Researcher: What surface does the binder cover on our target, a bacterial co-chaperone DjlA N-terminal domain-containing protein?

Modeller: A largely hydrophobic face of helices and loops, with charged residues along its rim. The binder is a 65-residue miniprotein that lays two helices against it. All structures and outcomes here are computational predictions, with no experimental measurements behind them.

Researcher: The target sequence is MPLKSLRAWLGVDTPTHDEFAPLRETLDALDHLEPDRARYLAAFAYLLGRVAHADQHFSAEETSTMETLVQEHGQLSRDQAMVVVQLAKTATLLFGGTANFLVAREFSSLATYDQKLALMRCLFAVSATDETISTTEEGQIHSIAKELRIDHPDLVALRVEHGRLLPGVSRS

The starting binder is SNEAIIVGLALIFLYILIEMFRERNADDPDDPEEAAILEQMKRQQRRLLREYRRLVREARRRRRQ

Predicted complex (target, then binder):
């Protein structure tokens, strides 16, 4: 991904031993990705973060799940997946959800229908990380499905496939 | 400087989002609603860049003391 202008803006053009090493390392990790992959995976991770942050908190378990899902889906190194998840978590916290619609729309333009279904499967996996599934997590999954125009039968099939393991909640 | 890193990461994400938006709209620049959204994102980008630069200057000033 061509990040030269951004490196200049952040003052991280020069290598090594500076106070901005975390930013330069992030940009270096992204630069190893094809531009479309970096864009796609950043949006993918942000949408996972909407479900993970539904209760206004990122747990360590949710963060680890996001990293694993991004790593596997994106065929990334562990370090690359951690960078992409850190970007998504930071965007979620700093923008407070104001980017939600825009990210979903841009993801929808980059993704095939099968990739949208893969995301939906991963959203259910994130929601299952905690033993208690909240109504706010369910609400975010439903909202994202509508934003991506997931056919209702496909959403039902994914919900059944994922399986609700919580006693007394798996009635629908 | 921790604050500067956080704002810098947000700038990286916003840069990616703006590039995705431009790629999607490259062949149809005439939609005024899309142009307004892009301008809103660019205003946020300029605001965050000013904040980032302020935080960097403060961090460097503290190091000289």
């Amino acid at each position: 991904m061509p990040l030269k202008s951004l490196r200049a803006w952040l003052g991280v053009d020069t290598p090594t031993h500076d106070e901005f090493a975390p930013l330069r390392e992030t940009l270096d990790a992204l630069d190893h990705l094809e531009p479309d992959r970096a864009r796609y995976l950043a949006a993918f991770a942000y949408l996972l973060g909407r479900v993970a942050h539904a209760d206004q908190h990122f747990s360590a378990e949710e963060t680890s799940t996001m990293e694993t899902l991004v790593q596997e889906h994106g065929q990334l190194s562990r370090d690359q997946a951690m960078v992409v998840v850190q970007l998504a978590k930071t965007a979620t916290l700093l923008f407070g959800g104001t980017a939600n619609f825009l990210v979903a729309r841009e993801f929808s333009s980059l993704a095939t229908y099968d990739q949208k279904l893969a995301l939906m499967r991963c959203l259910f996996a994130v929601s299952a990380t905690d033993e208690t599934i909240s109504t706010t997590e369910e609400g975010q999954i439903h909202s994202i499905a509508k934003e991506l125009r997931i056919d209702h039968p496909d959403l039902v099939a994914l919900r059944v496939e994922h399986g609700r393991l919580l006693p007394g909640v798996s009635r629908s | 400087s921790n604050e500067a890193i956080i704002v810098g990461l947000a700038l990286i994400f916003l840069y990616i989002l703006i590039e995705m938006f431009r790629e999607r709209n490259a062949d149809d620049p005439d939609d005024p609603e899309e142009a307004a959204i892009l301008e809103q994102m660019k205003r946020q980008q300029r605001r965050l860049l000013r904040e980032y630069r302020r935080l960097v200057r403060e961090a460097r000033r503290r190091r000289r003391q």

What happens with I to P at position 16 and M to L at 20 in the binder's first helix, plus Y to F at 52 in its second?

Modeller: That variant ranks far worse than the start, which remains the current lead. P16 loses target M1, L20 loses target A43 and L110, and F52 lacks the hydroxyl that hydrogen-bonded to the target's L10 backbone. The pose also shifts. Proline disrupts helices, but any of these replacements could contribute.

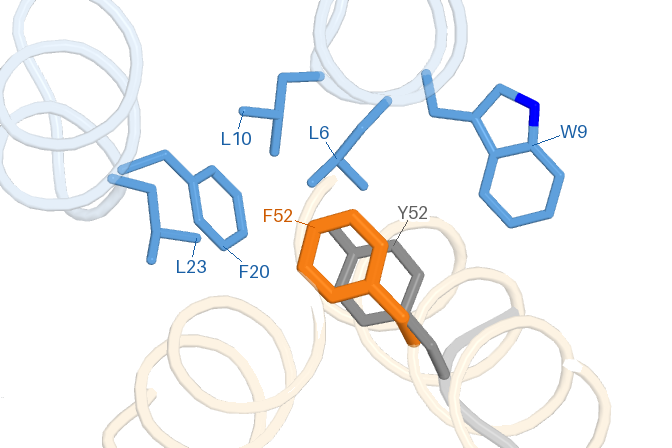
Y to F at binder position 52 near target L6, L10 and L23, with the old side chain gray, the new one orange and target residues blue. Each close-up shows one of several predicted models, with close polar atoms joined by dashes; the text goes by what most predictions agree on, which may be fewer bonds.

Researcher: And E to I at position 34, in the second helix?

Modeller: It ranks better and becomes the current lead. E34 formed a salt bridge with target R105, whereas I34 rests against target L102. An exposed salt bridge competes with water, so covering a leucine may be worth more, although contacts along the first helix also rearrange.

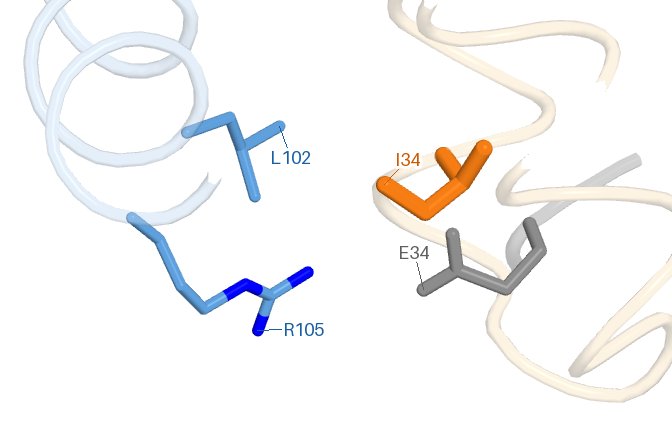
E to I at binder position 34, beside target L102 and R105.

Researcher: What about R to K at 24 in the first helix, with Q to W at 44 and Y to D at 52 in the second?

Modeller: Far worse than the current lead is how this ranks, and the binder has no reliable placement. In the lead, R24 pairs with target E106, while Q44 and Y52 hydrogen-bond to the backbone of target L93 and L10, respectively. Aspartate would put charge where tyrosine lay among leucines, but the cause is unresolved.

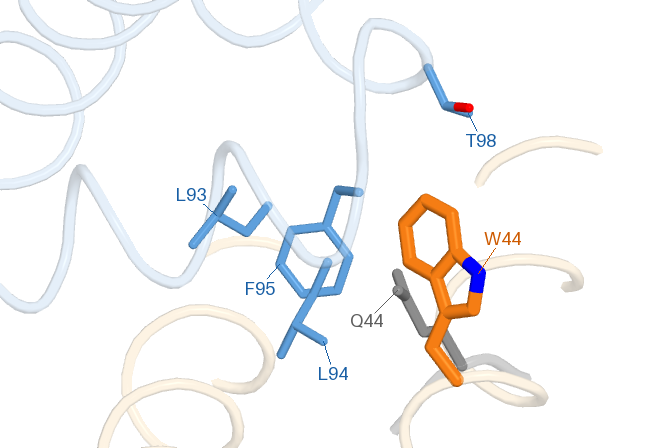
Q to W at binder position 44, near target L93, L94 and F95.

Researcher: Suppose the first helix takes L to M at 9, A to N at 10 and F to E at 21.

Modeller: The variant ranks worse. M9 adds target P22 and T90, and N10 hydrogen-bonds to the T90 backbone. However, E21 gives up phenylalanine's contact with target V103 and sits near the like-charged E106. That mismatch may outweigh the additions.

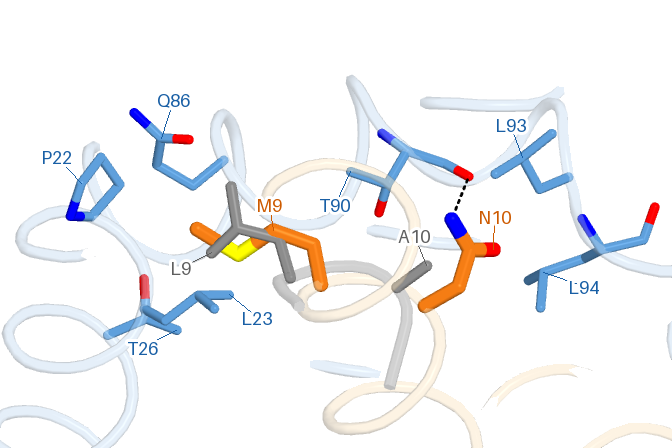
L to M at binder position 9 and A to N at 10, near target L23, T26, Q86 and T90.

Researcher: How about F to E at 21 with two second-helix replacements, R to K at 47 and V to I at 56?

Modeller: Together they rank far worse. E21 makes a salt bridge with target R105, yet again loses V103 and approaches E106. K47 drops a faint contact with target L93, and I56 meets target F20 as valine did. Both variants containing E21 fall, which casts suspicion on it without isolating it.

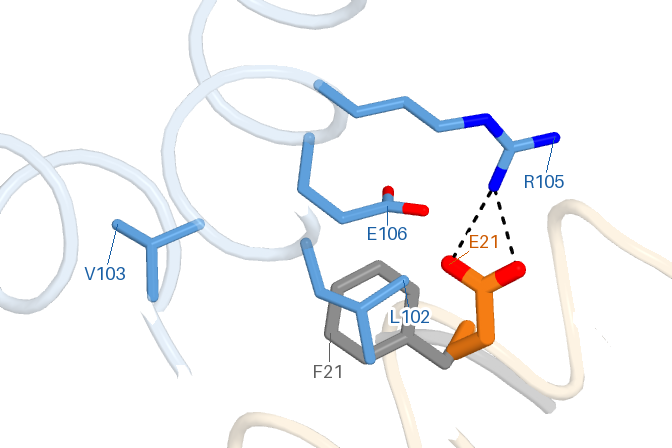
F to E at binder position 21, near target L102, V103, R105 and E106.

Researcher: What does Q to E at 45, in the second helix, do?

Modeller: The ranking is about the same, so Q45 stays. Both similarly shaped side chains lie against target W9, and the added charge seems to matter little.

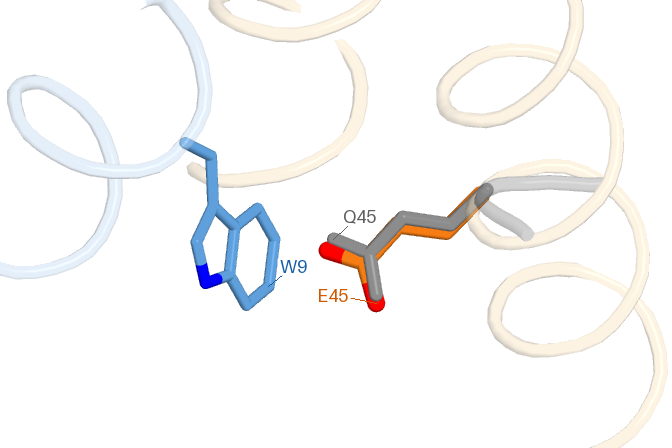
Q to E at binder position 45, beside target W9.

Researcher: And G to V at 8, L to A at 11 and I to V at 12, all in the first helix?

Modeller: This combination ranks far worse. V8 presses more closely on target L10 and L23, but A11 loses L10. I12 reached target L6, L10, L23, T26 and L27, of which V12 keeps only L27. The shorter side chains probably leave this hydrophobic patch underfilled, and V8 may crowd it.

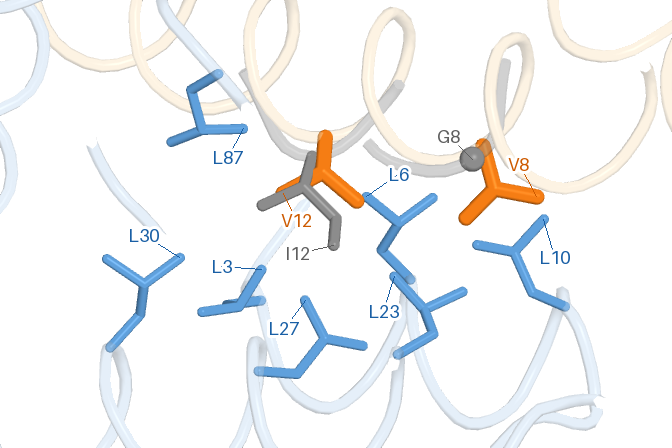
I to V at binder position 12 and G to V at 8, among target L6, L10, L23 and L27.

Researcher: Does Y to W at 15, on that helix, change anything?

Modeller: It ranks level with the current lead, which keeps Y15. Tryptophan retains target L6 and W9 and trades L3 for M1, P2 and S5. Either aromatic ring appears adequate against the target's N-terminal segment.

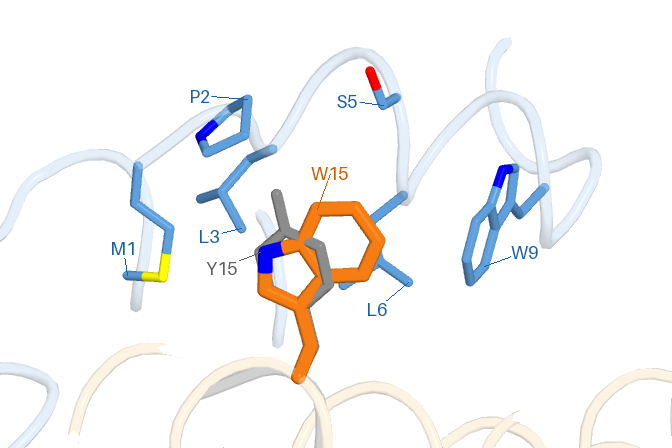
Y to W at binder position 15, near target M1, L3, L6 and W9.

Researcher: What of R to H at 24, with Q to E at 40 and L to F at 49 in the second helix?

Modeller: That ranks worse. H24 swaps the salt bridge to target E106 for a hydrogen bond, E40 loses a slight touch on target F95, and F49 keeps leucine's contact with target W9. These modest changes don't identify a cause.

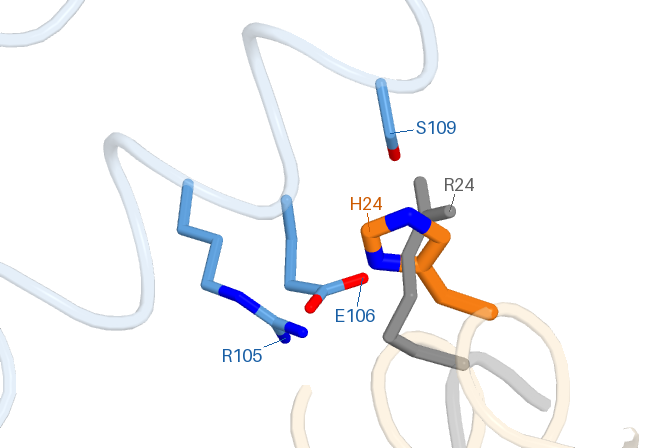
R to H at binder position 24, near target R105, E106 and S109.

Researcher: Take A to F at 10, E to R at 19 and E to D at 23, along the first helix.

Modeller: The result ranks worse. F10 adds target L94 to alanine's contacts with T90 and L93, R19 still meets target M1, and D23 preserves the salt bridge to target R39. Binder Q44 loses its hydrogen bond to the L93 backbone, so the bulky ring may be displacing it.

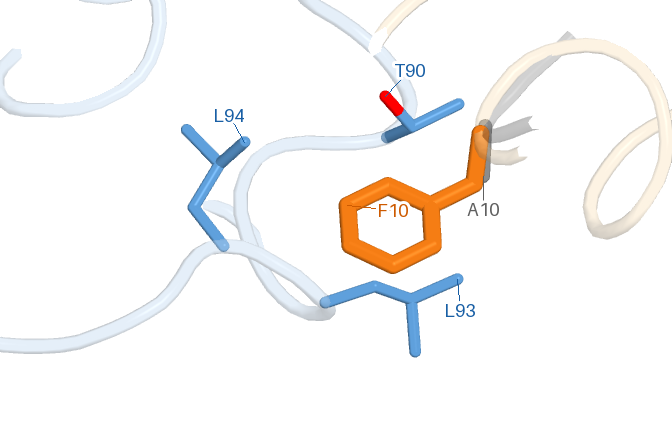
A to F at binder position 10, near target T90, L93 and L94.

Researcher: How does L to H at 9, in the first helix, fare?

Modeller: It ranks better, so H9 joins I34 in the current lead. Histidine keeps leucine's contacts with target L23, T26 and Q86, adds P22, and hydrogen-bonds to T26 and Q86. It plausibly satisfies polar groups that leucine could only cover.

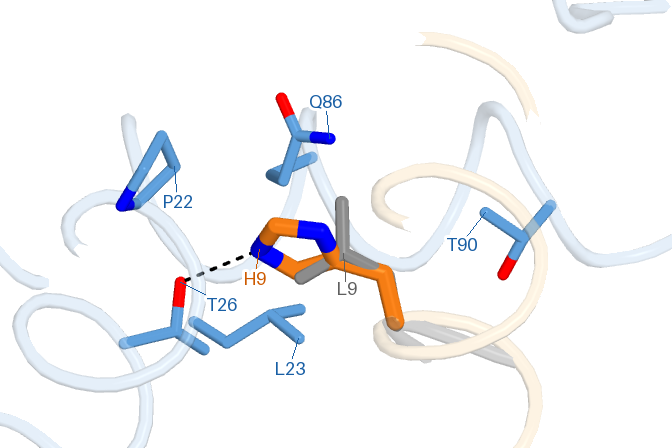
L to H at binder position 9, near target P22, L23, T26 and Q86.

Researcher: And Y to I at 15, R to D at 24 and, late in the second helix, R to Y at 63?

Modeller: This variant ranks worse than the current lead. I15 loses target L3 and W9, D24 sets a negative charge beside target E106, and Y63 abandons the salt bridge to target E19. Each is a plausible cost.

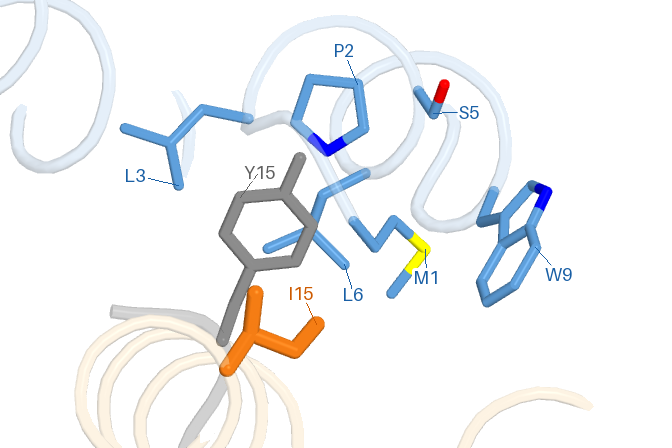
Y to I at binder position 15, near target M1, L3, L6 and W9.

Researcher: What about R to M at 24 alone?

Modeller: The ranking hardly moves, and R24 stays. Methionine gives up the salt bridge to target E106 and a hydrogen bond to S109, but lies against L102 and E106. The positive charge therefore seems dispensable, at least with a long nonpolar replacement.

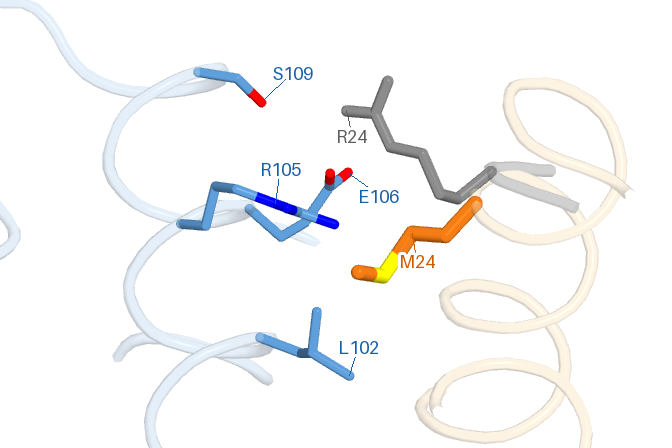
R to M at binder position 24, near target L102, R105, E106 and S109.

Researcher: And I to W at 16, midway along the first helix?

Modeller: Here the design ranks worse. Isoleucine nestles among target M1, L30, R39 and A42, while tryptophan keeps only L30 and picks up A38. Binder I12 also loses target L6. The ring is probably too large for this recess.

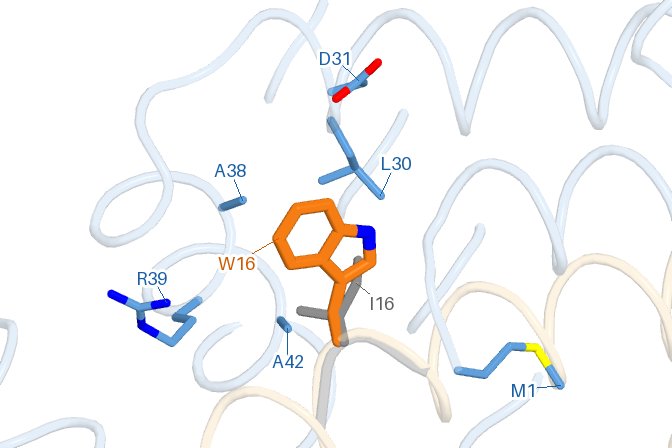
I to W at binder position 16, near target M1, L30, A38, R39 and A42.

Researcher: What follows from F to L at 13, E to D at 23 and D to R at 27, all in the first helix?

Modeller: The variant ranks better, and all three enter the current lead. L13 keeps target A42, L87, A91 and L94 but releases A45 and Y46. Binder L17 now reaches Y46, and I12 reaches L87. D23 maintains the salt bridge to target R39, and R27 grazes E106, where aspartate had no lasting contact. The smaller leucine may let the helix settle, though no replacement can take sole credit.

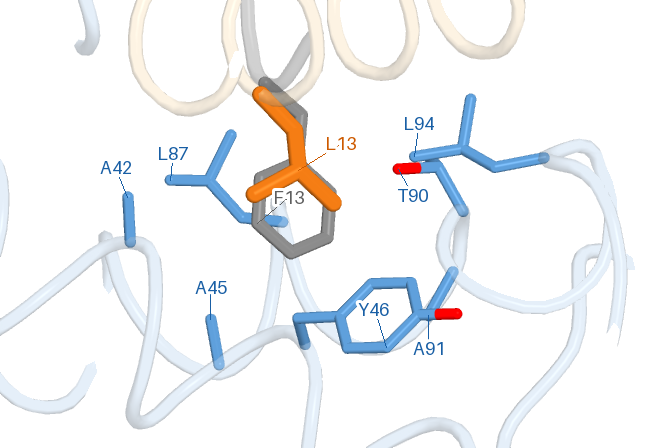
F to L at binder position 13, among target A42, Y46, L87, A91 and L94.

Researcher: How about R to L at 47, in the second helix?

Modeller: It ranks about the same and isn't kept. Neither side chain stays in contact with the target, which probably explains the indifference.

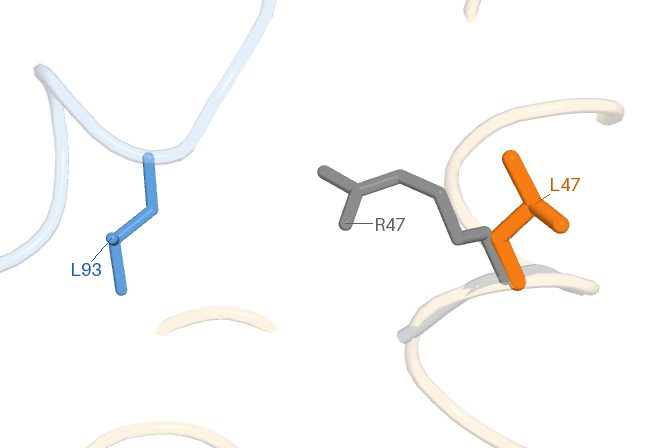
R to L at binder position 47, with target L93.

Researcher: And A to L at 4, early in the first helix?

Modeller: The ranking is essentially unchanged, so A4 remains. Alanine only brushes target F20, while leucine leans on both E19 and F20 of that loop. Extra contact at this edge appears to add little.

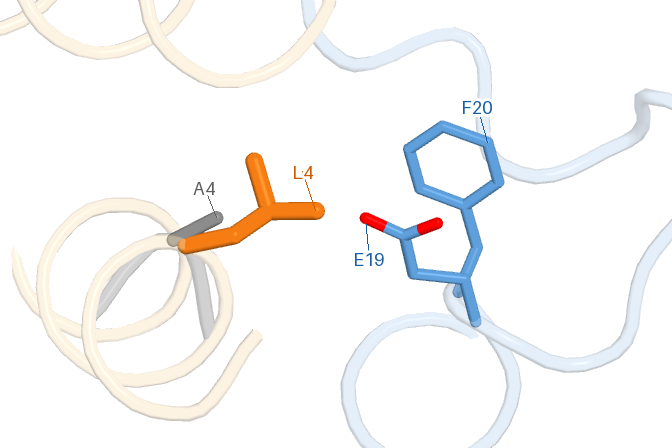
A to L at binder position 4, beside target E19 and F20.

Researcher: What does H to S at 9 do?

Modeller: It ties, roughly, with the current lead, which retains H9. Serine loses histidine's contacts with target P22, L23 and L87 and its hydrogen bond to T26, but hydrogen-bonds to Q86. This suggests that a polar partner matters more here than bulk.

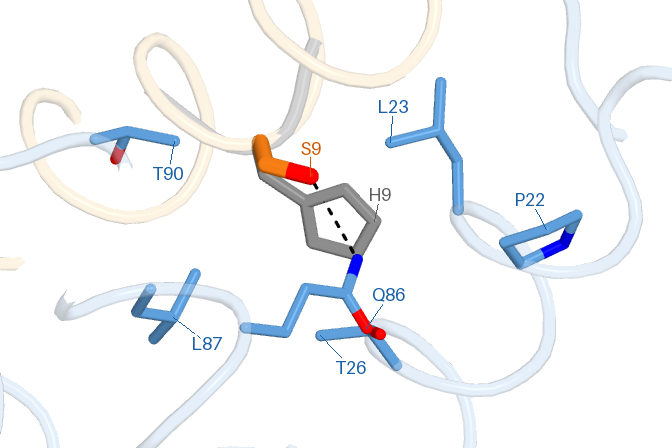
H to S at binder position 9, near target L23, T26, Q86 and L87.

Researcher: Which design is best overall?

Modeller: The one carrying H9, L13, D23, R27 and I34. It ranks far better than the start, and its interface is confidently predicted. Its sequence is SNEAIIVGHALILLYILIEMFRDRNARDPDDPEIAAILEQMKRQQRRLLREYRRLVREARRRRRQ

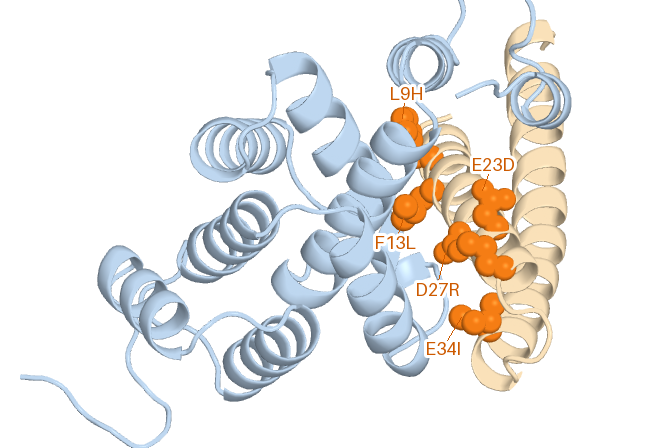
The final complex, with the target pale blue, the binder pale orange and side chains that differ from the start as orange spheres.

Researcher: So what does this target want from a binder?

Modeller: The predictions favor a first helix with medium-sized aliphatic side chains at its center: I12 among the target's leucines, L13 near target L87 and A91, and I16 beside target L30 and A42. They favor a hydrogen-bonding residue at binder position 9, facing target T26 and Q86. Aromatic residues appear to suit position 15 against target W9, 21 against L102 and V103, and 52 against L10. An acid at binder position 23 pairs with target R39. Isoleucine is favored over glutamate at 34, although it makes no clear target contact in the final design.

The predictions disfavor tryptophan at binder position 16. From combined replacements, they also caution against proline there, smaller residues at 11 and 12, a bulky ring at 10, losing the tyrosine at 52, and acids at 21 or 24 near target E106.